Mutating an antibody Fv against a LytTr DNA-binding domain-containing protein

The target is a LytTr DNA-binding domain-containing protein from Spirosomataceae bacterium TFI 002.

Target sequence (possibly a single domain; its residues carry no prefix): MKENINITEIMYLEADANYTILHFKSGEKIISGYHLAYHEQQLAEQILLVRPNRKYAVNIDFISECKQDVLRVNQLKIPISRRRKETVRILISKYQVA

Starting Fv (H: heavy, L: light, each numbered sequentially): VH: QVQLVESGGGLVQPGRSLRLSCAASGFTFGDYTMHWVRQVPGKGLEWVSGIGYFRNTKVYADFVKGRFTIARDNAKNSLFLQMNSLRAEDTALYYCAKVLRVFGGAVNALDVWGQGTTVTVSS VL: AIQMTQSPSSLSASVGDRVTITCRTSQTGGSSLNWYQQKPGKAPKLLIYDTSKLHSGVPSRFSGSGYGTDFTLTISSLQPEDFATYFCQQNLNNLLAFGQGTKVEIK

Every structure and binding effect here is a prediction model's presumably reasonable guess, and none is a measurement.

1. H:Y32N in CDR-H1 and L:N91V in CDR-L3 sharply decrease predicted affinity. H:Y32 has no stable contact with the target, while L:N91 hydrogen-bonds to N6 through its backbone. Valine keeps those backbone atoms, but its branched side chain might reshape the loop. The variant cannot be placed reliably on the target, so either mutation could be responsible. The starting Fv remains the working design.

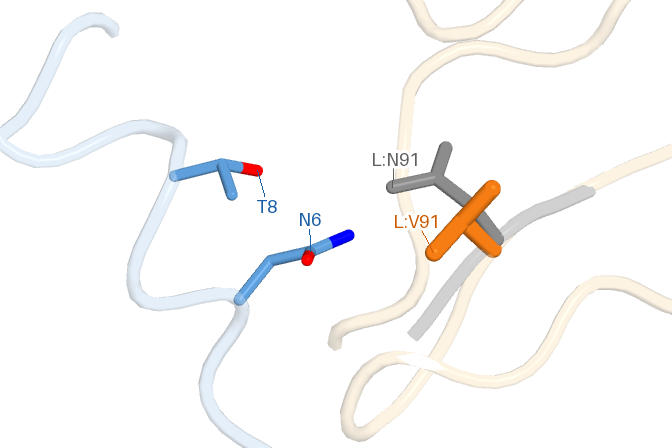
L:N91V overlaid on the earlier pose near N6 and T8, with the old side chain gray, the new one orange and target residues blue. Throughout, dashed lines are the polar contacts of just the one model drawn; the description keeps to bonds found in a majority of the models.

2. With H:G52L in CDR-H2 and H:F103R in CDR-H3, the modelled interaction gets much stronger. Leucine reaches Q46, where glycine has no side chain to offer. Next door, H:Y53 gains a hydrogen bond to D61, and H:F54 settles against Q46 and I47. Arginine keeps the phenylalanine's contact with S64 but gives up F62, and H:G104 loses its backbone bond to D61. Fuller CDR-H2 packing is a plausible explanation, though the two effects are not separated. Both mutations are carried forward.

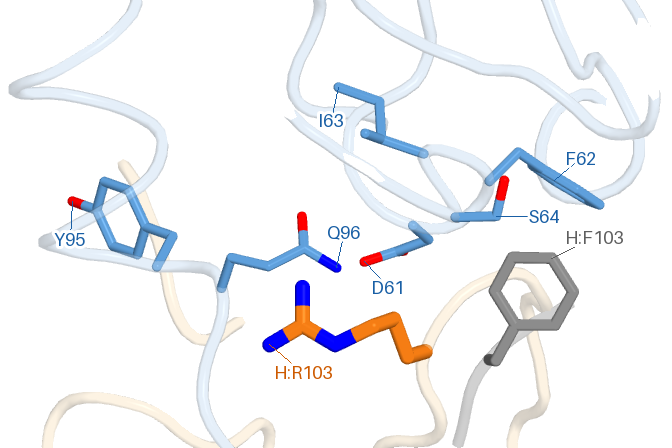
H:F103R with target residues D61, F62, I63 and S64.

3. L:L92F, alone in CDR-L3, increases predicted affinity. In the working design the leucine touches only N6, whereas phenylalanine lies along N4, I5 and N6. The broad, flat ring probably covers this N-terminal loop better. Elsewhere, H:G104 regains its backbone bond to D61, and H:A106 now touches and hydrogen-bonds to T8. The mutation joins the working design.

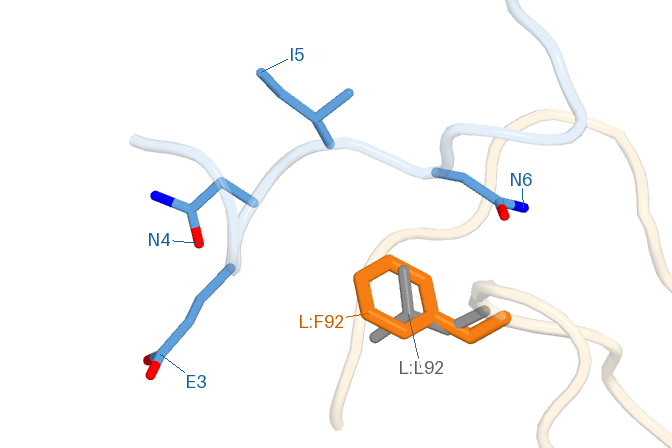
L:L92F beside target residues E3, N4, I5 and N6.

4. Combining H:L52I and H:F54Y in CDR-H2, H:A106V in CDR-H3 and L:N93D in CDR-L3 makes the modelled interaction much weaker, and no dependable complex emerges. Beforehand, H:L52 touches Q46, H:F54 covers E45 through L48, and H:A106 meets T8. L:N93 hydrogen-bonds to the backbone of I5 and I7. Aspartate lacks asparagine's side-chain donor, which could disrupt that arrangement, but the other mutations may matter as much.

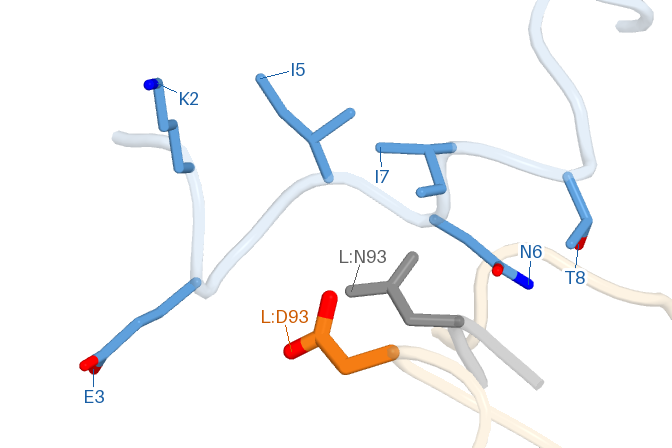
L:N93D overlaid on the earlier pose near I5, N6, I7 and T8.

5. H:D31N (CDR-H1), L:G29F (CDR-L1), and L:F92L with L:N94A (CDR-L3) bring a large decrease in predicted affinity. New contacts do form: H:N31 bonds to the K94 backbone, and L:F29 meets E28 in place of glycine's bond to N6. However, leucine loses I5, and L:A94 bonds to Q46 through its own backbone instead of a side chain. CDR-H3 also loses bonds to K25 and T8. Undoing trial 3 probably accounts for part of the drop.

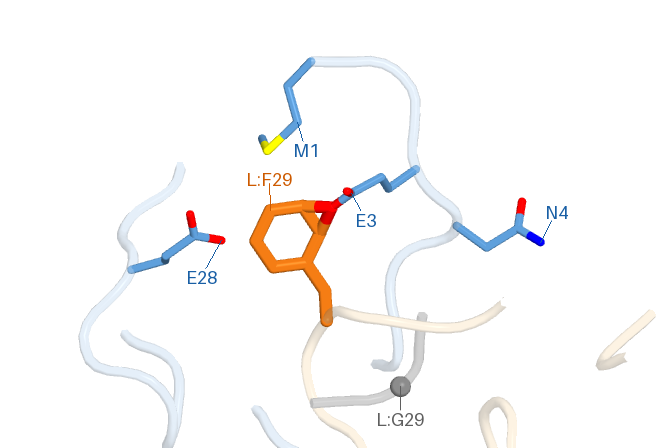
L:G29F near E3, N4 and E28, with the old binder overlaid on the new pose.

6. The CDR-H3 mutations H:R101F, H:R103L and H:G104L, plus L:S32D in CDR-L1, leave the modelled interaction far weaker. With no trustworthy placement, only the old contacts offer clues. Phenylalanine cannot replace the H:R101 salt bridge to D61, nor leucine the H:R103 side-chain bond to A98. H:G104 brings its backbone against K25 and D61, where bulk may not fit. L:S32 bonds to E9, which an aspartate might repel.

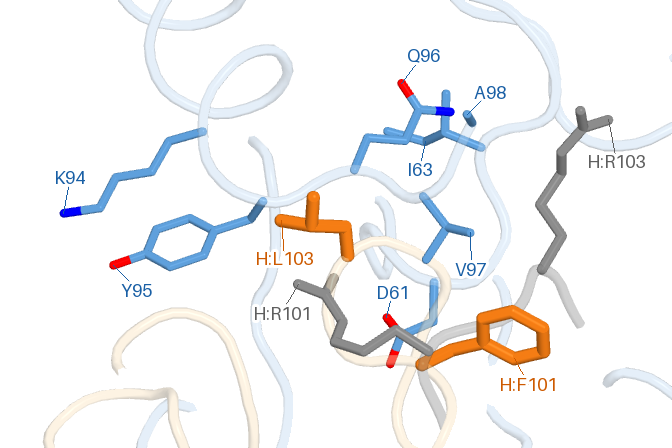
H:R103L and H:R101F overlaid on the earlier pose near D61, Y95, V97 and A98.

7. After H:Y53I in CDR-H2 and H:G105W in CDR-H3, predicted affinity falls steeply and the binding geometry is unresolved. The tyrosine rests against L48 and Y95, a span isoleucine may not cover. H:G105 pairs backbone to backbone with D61, an approach that probably leaves little room for tryptophan.

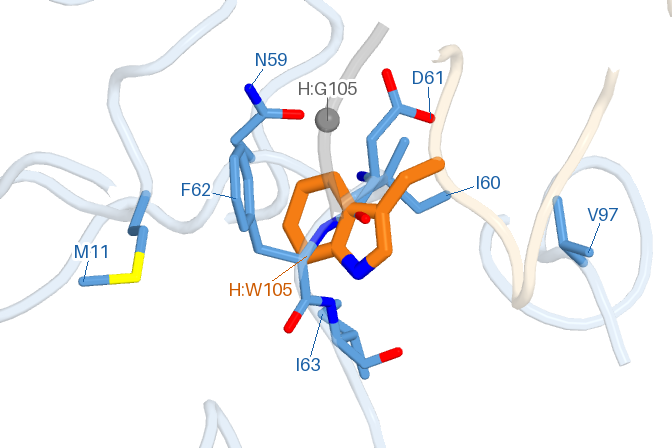
H:G105W overlaid on the earlier pose near I60, D61, F62 and I63.

8. H:D31W (CDR-H1), L:S32T (CDR-L1), L:F92L and L:N93Y (both CDR-L3) greatly weaken the modelled interaction, leaving no reliable structure to inspect. H:D31 only grazes K94, and L:S32 reaches E9 through its backbone. The CDR-L3 pair is easier to suspect, since it removes both the ring favored in trial 3 and the small amide bonded to I5 and I7.

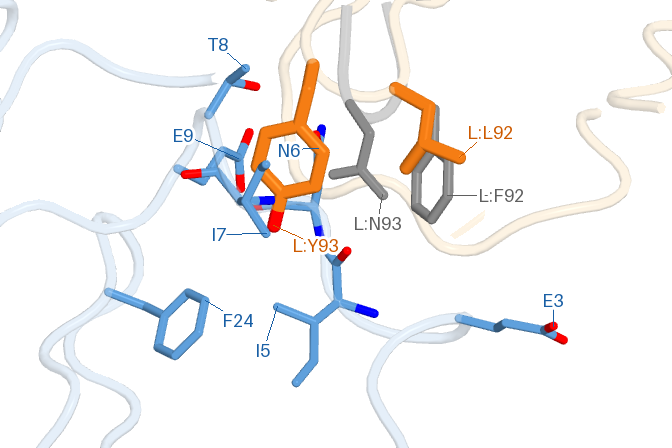
L:N93Y and L:F92L overlaid on the earlier pose near I5, N6 and I7.

9. Pairing H:G105D in CDR-H3 with L:N94L in CDR-L3 decreases predicted affinity by a wide margin. The variant's position on the target is uncertain, but both changes look chemically awkward. Aspartate brings a negative charge to the position that bonds with acidic D61, and leucine cannot reproduce the asparagine's hydrogen bond to the Q46 backbone.

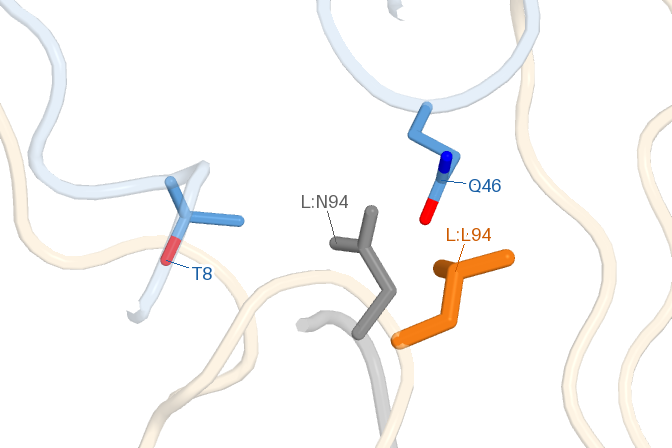
L:N94L overlaid on the earlier pose near T8 and Q46.

10. With L:Q27H alone in CDR-L1, the modelled interaction gets weaker. Glutamine brushes E3 and N4, and histidine brushes only N4, a difference that explains little. The cost may be indirect: H:A106 loses its hold on T8, and L:S31 loses its backbone bond to E9. Even a peripheral residue can apparently affect how other loops sit.

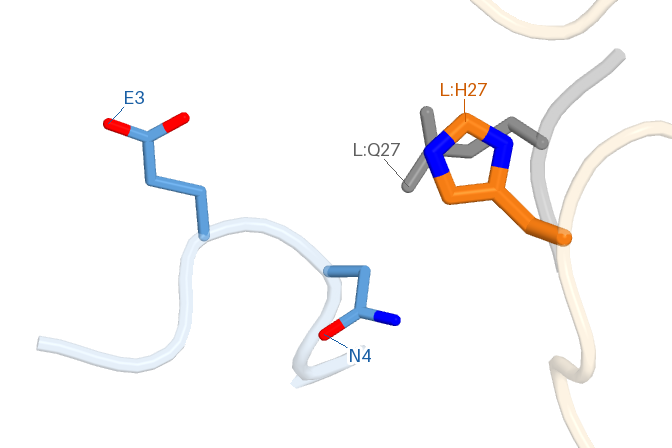
L:Q27H beside target residues E3 and N4.

11. H:R55S (CDR-H2), H:A106P (CDR-H3), L:G29L and L:S32L (both CDR-L1) sharply reduce predicted affinity, and the model finds no convincing fit. Serine is probably too short to follow arginine along A44 and E45. The other three original residues use their backbones to bond with T8, N6 and E9, respectively. Proline removes a backbone NH and stiffens its loop, while the leucines may crowd these close approaches.

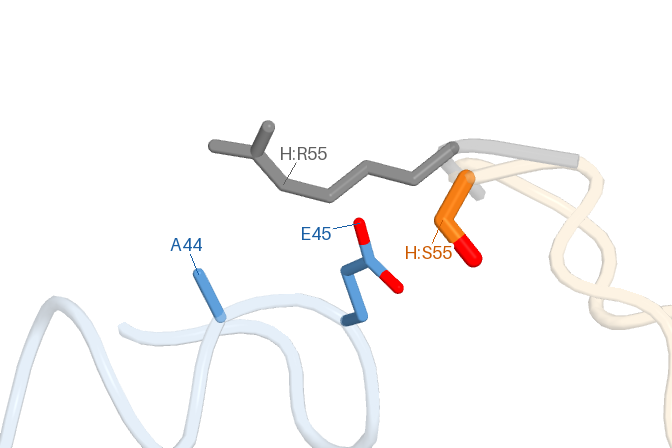
H:R55S overlaid on the earlier pose near A44 and E45.

12. Under H:Y53W and H:R55G (CDR-H2), H:R103F (CDR-H3) and L:N91Y (CDR-L3), the modelled interaction gets much weaker. H:F103 trades arginine's bond to A98 for broad contact with I63, S64, I92 and Y95 through V97, and L:Y91 shifts a hydrogen bond from T8 to E9. Meanwhile, H:W53 loses Y95, H:G55 lets go of A44 and E45, and the H:R101 salt bridge to D61 disappears. The added aromatic packing seems unable to offset those losses.

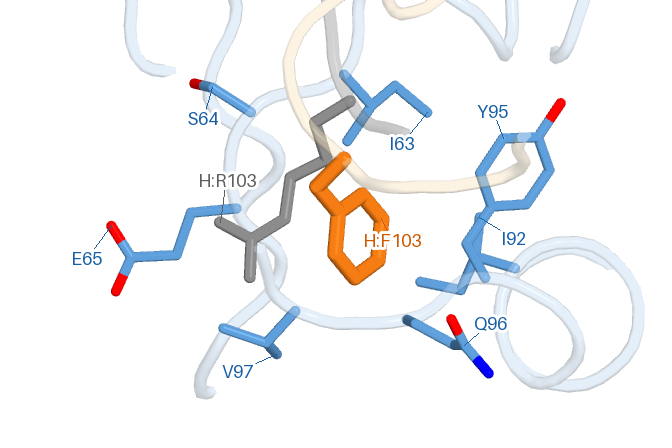
H:R103F near I63, S64, I92, Y95 and Q96, with the old binder overlaid on the new pose.

13. H:L52V (CDR-H2), L:T28N and L:G30R (CDR-L1), and L:N93Q (CDR-L3) together cut predicted affinity heavily. The shorter valine no longer reaches Q46, and L:N28 loses a faint contact with N4. The longer L:Q93 keeps bonds to I5 and N6 but drops the one to I7, while H:A106 leaves T8. L:R30 gains a salt bridge with E28 and a bond to the N4 backbone, apparently too little to compensate.

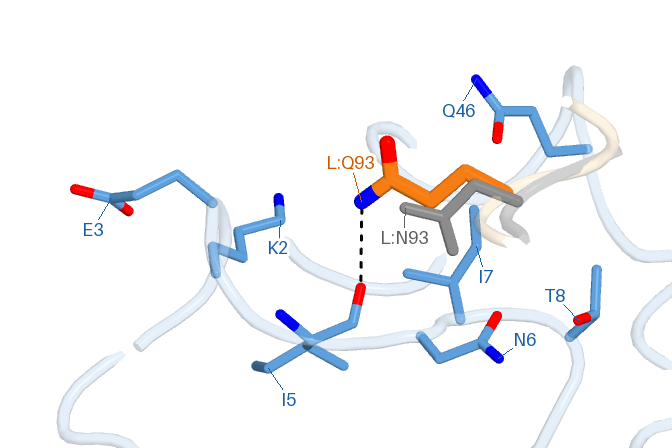
L:N93Q with target residues I5, N6, I7 and T8.

14. The set H:A106H (CDR-H3), L:G29S and L:S31Q (CDR-L1), and L:N93L (CDR-L3) makes the modelled interaction far weaker, with contacts too uncertain to read. Leucine resembles asparagine in size but offers no side-chain hydrogen bonds to I5 or I7. The other mutations enlarge small residues lying against T8, N6, E9 and K25, so crowding is also possible.

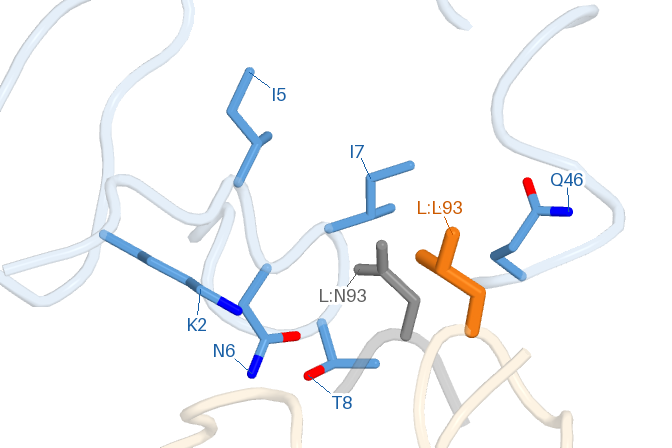
L:N93L with target residues I5, N6, I7 and Q46.

15. H:D31E (CDR-H1), H:V99W and H:N108H (CDR-H3), and L:L95R (CDR-L3) increase predicted affinity. None of the replaced residues has more than a glancing contact, so there may be little to lose. H:E31 now reaches Q96, H:W99 lies against D61 and H:H108 meets T8, while L:R95 has no stable target contact. H:G104 exchanges its bonds to K25 and D61 for one to the I63 backbone. Larger side chains plausibly fill unused space, though none can be credited individually. All four enter the working design.

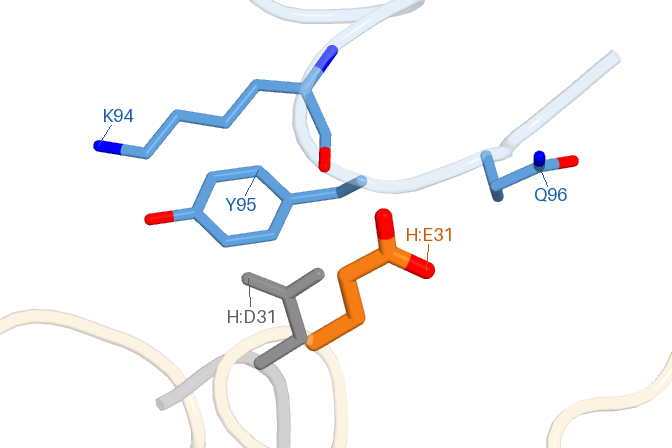
H:D31E beside target residues K94, Y95 and Q96.

16. With H:L52H (CDR-H2), L:Q27Y (CDR-L1), L:N91Q and L:N93F (both CDR-L3), predicted affinity decreases greatly and no well-defined complex results. In the working design, H:L52 touches Q46 and L:Q27 skims N4, while the two asparagines hydrogen-bond along I5 through T8. Lengthening one amide and replacing the other with a ring could well upset that network.

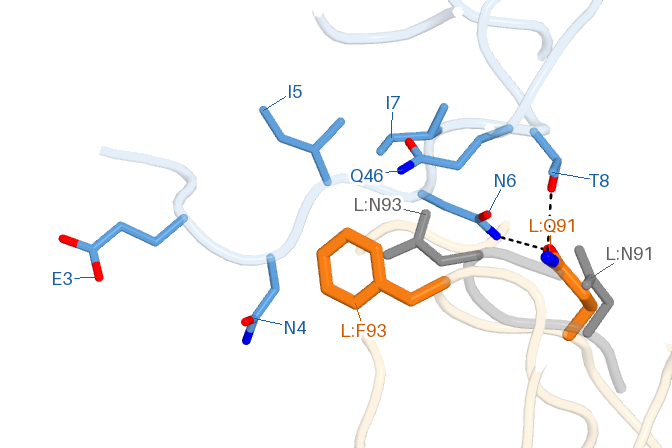
L:N93F and L:N91Q with target residues I5, N6, I7 and T8.

17. H:R103F on its own in CDR-H3 leaves predicted affinity essentially unchanged. Arginine lies against S64, whereas phenylalanine touches Q96, V97 and A98, and L:S31 loses its bond to E9. This position seems to accept either residue, hinting that the accompanying mutations mattered more in trials 2 and 12, although the backgrounds differ. The working design keeps arginine.

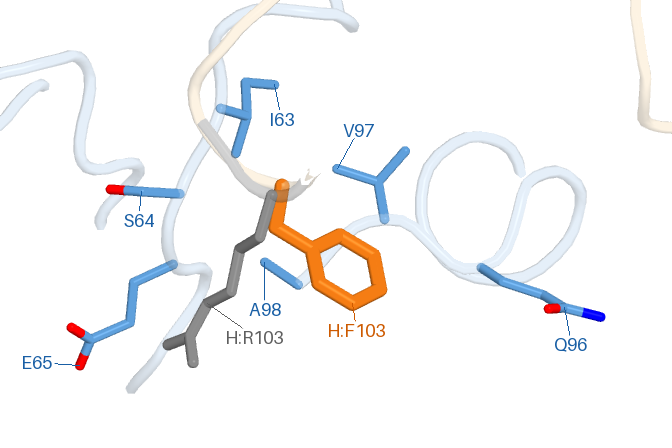
H:R103F with target residues S64, Q96, V97 and A98.

The best design overall is the one from trial 15, carrying H:D31E, H:G52L, H:V99W, H:F103R, H:N108H, L:L92F and L:L95R. Its interface is confidently modelled, and its predicted affinity is far above that of the starting Fv.

Final sequence: VH: QVQLVESGGGLVQPGRSLRLSCAASGFTFGEYTMHWVRQVPGKGLEWVSGILYFRNTKVYADFVKGRFTIARDNAKNSLFLQMNSLRAEDTALYYCAKWLRVRGGAVHALDVWGQGTTVTVSS VL: AIQMTQSPSSLSASVGDRVTITCRTSQTGGSSLNWYQQKPGKAPKLLIYDTSKLHSGVPSRFSGSGYGTDFTLTISSLQPEDFATYFCQQNFNNRLAFGQGTKVEIK

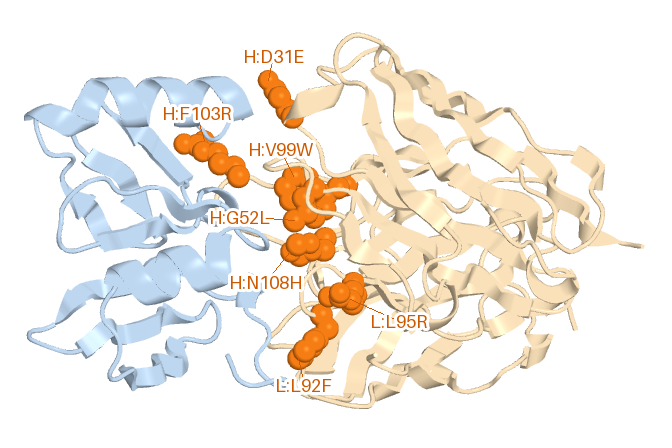
The whole final complex, with the target pale blue, the binder pale orange and side chains that differ from the start as orange spheres.

Along the target's N4 to T8 stretch, the predictions favor an aromatic ring flanked by short amides. L:F92 is the only improvement isolated by a single mutation, and L:N91 and L:N93 supply hydrogen bonds beside it. Every variant replacing either asparagine fares much worse, though always with other mutations present. Against A44 through L48, the favored design uses side chains with enough reach to pack: H:L52, the aromatic H:Y53 and H:F54, and H:R55.

Around D61, the models favor a positive charge from H:R101, with the glycines H:G104 and H:G105 allowing backbone pairing to I63 and D61. The L:D50 salt bridge to K25 is present at both start and finish but is untested. Extra bulk appears to fit where contact is lacking, as with H:W99 and H:H108, and H:R103 can give way to phenylalanine. The predictions argue against enlarging those CDR-H3 glycines, placing acids beside D61 or E9, and trading established hydrogen bonds or salt bridges for more hydrophobic contact.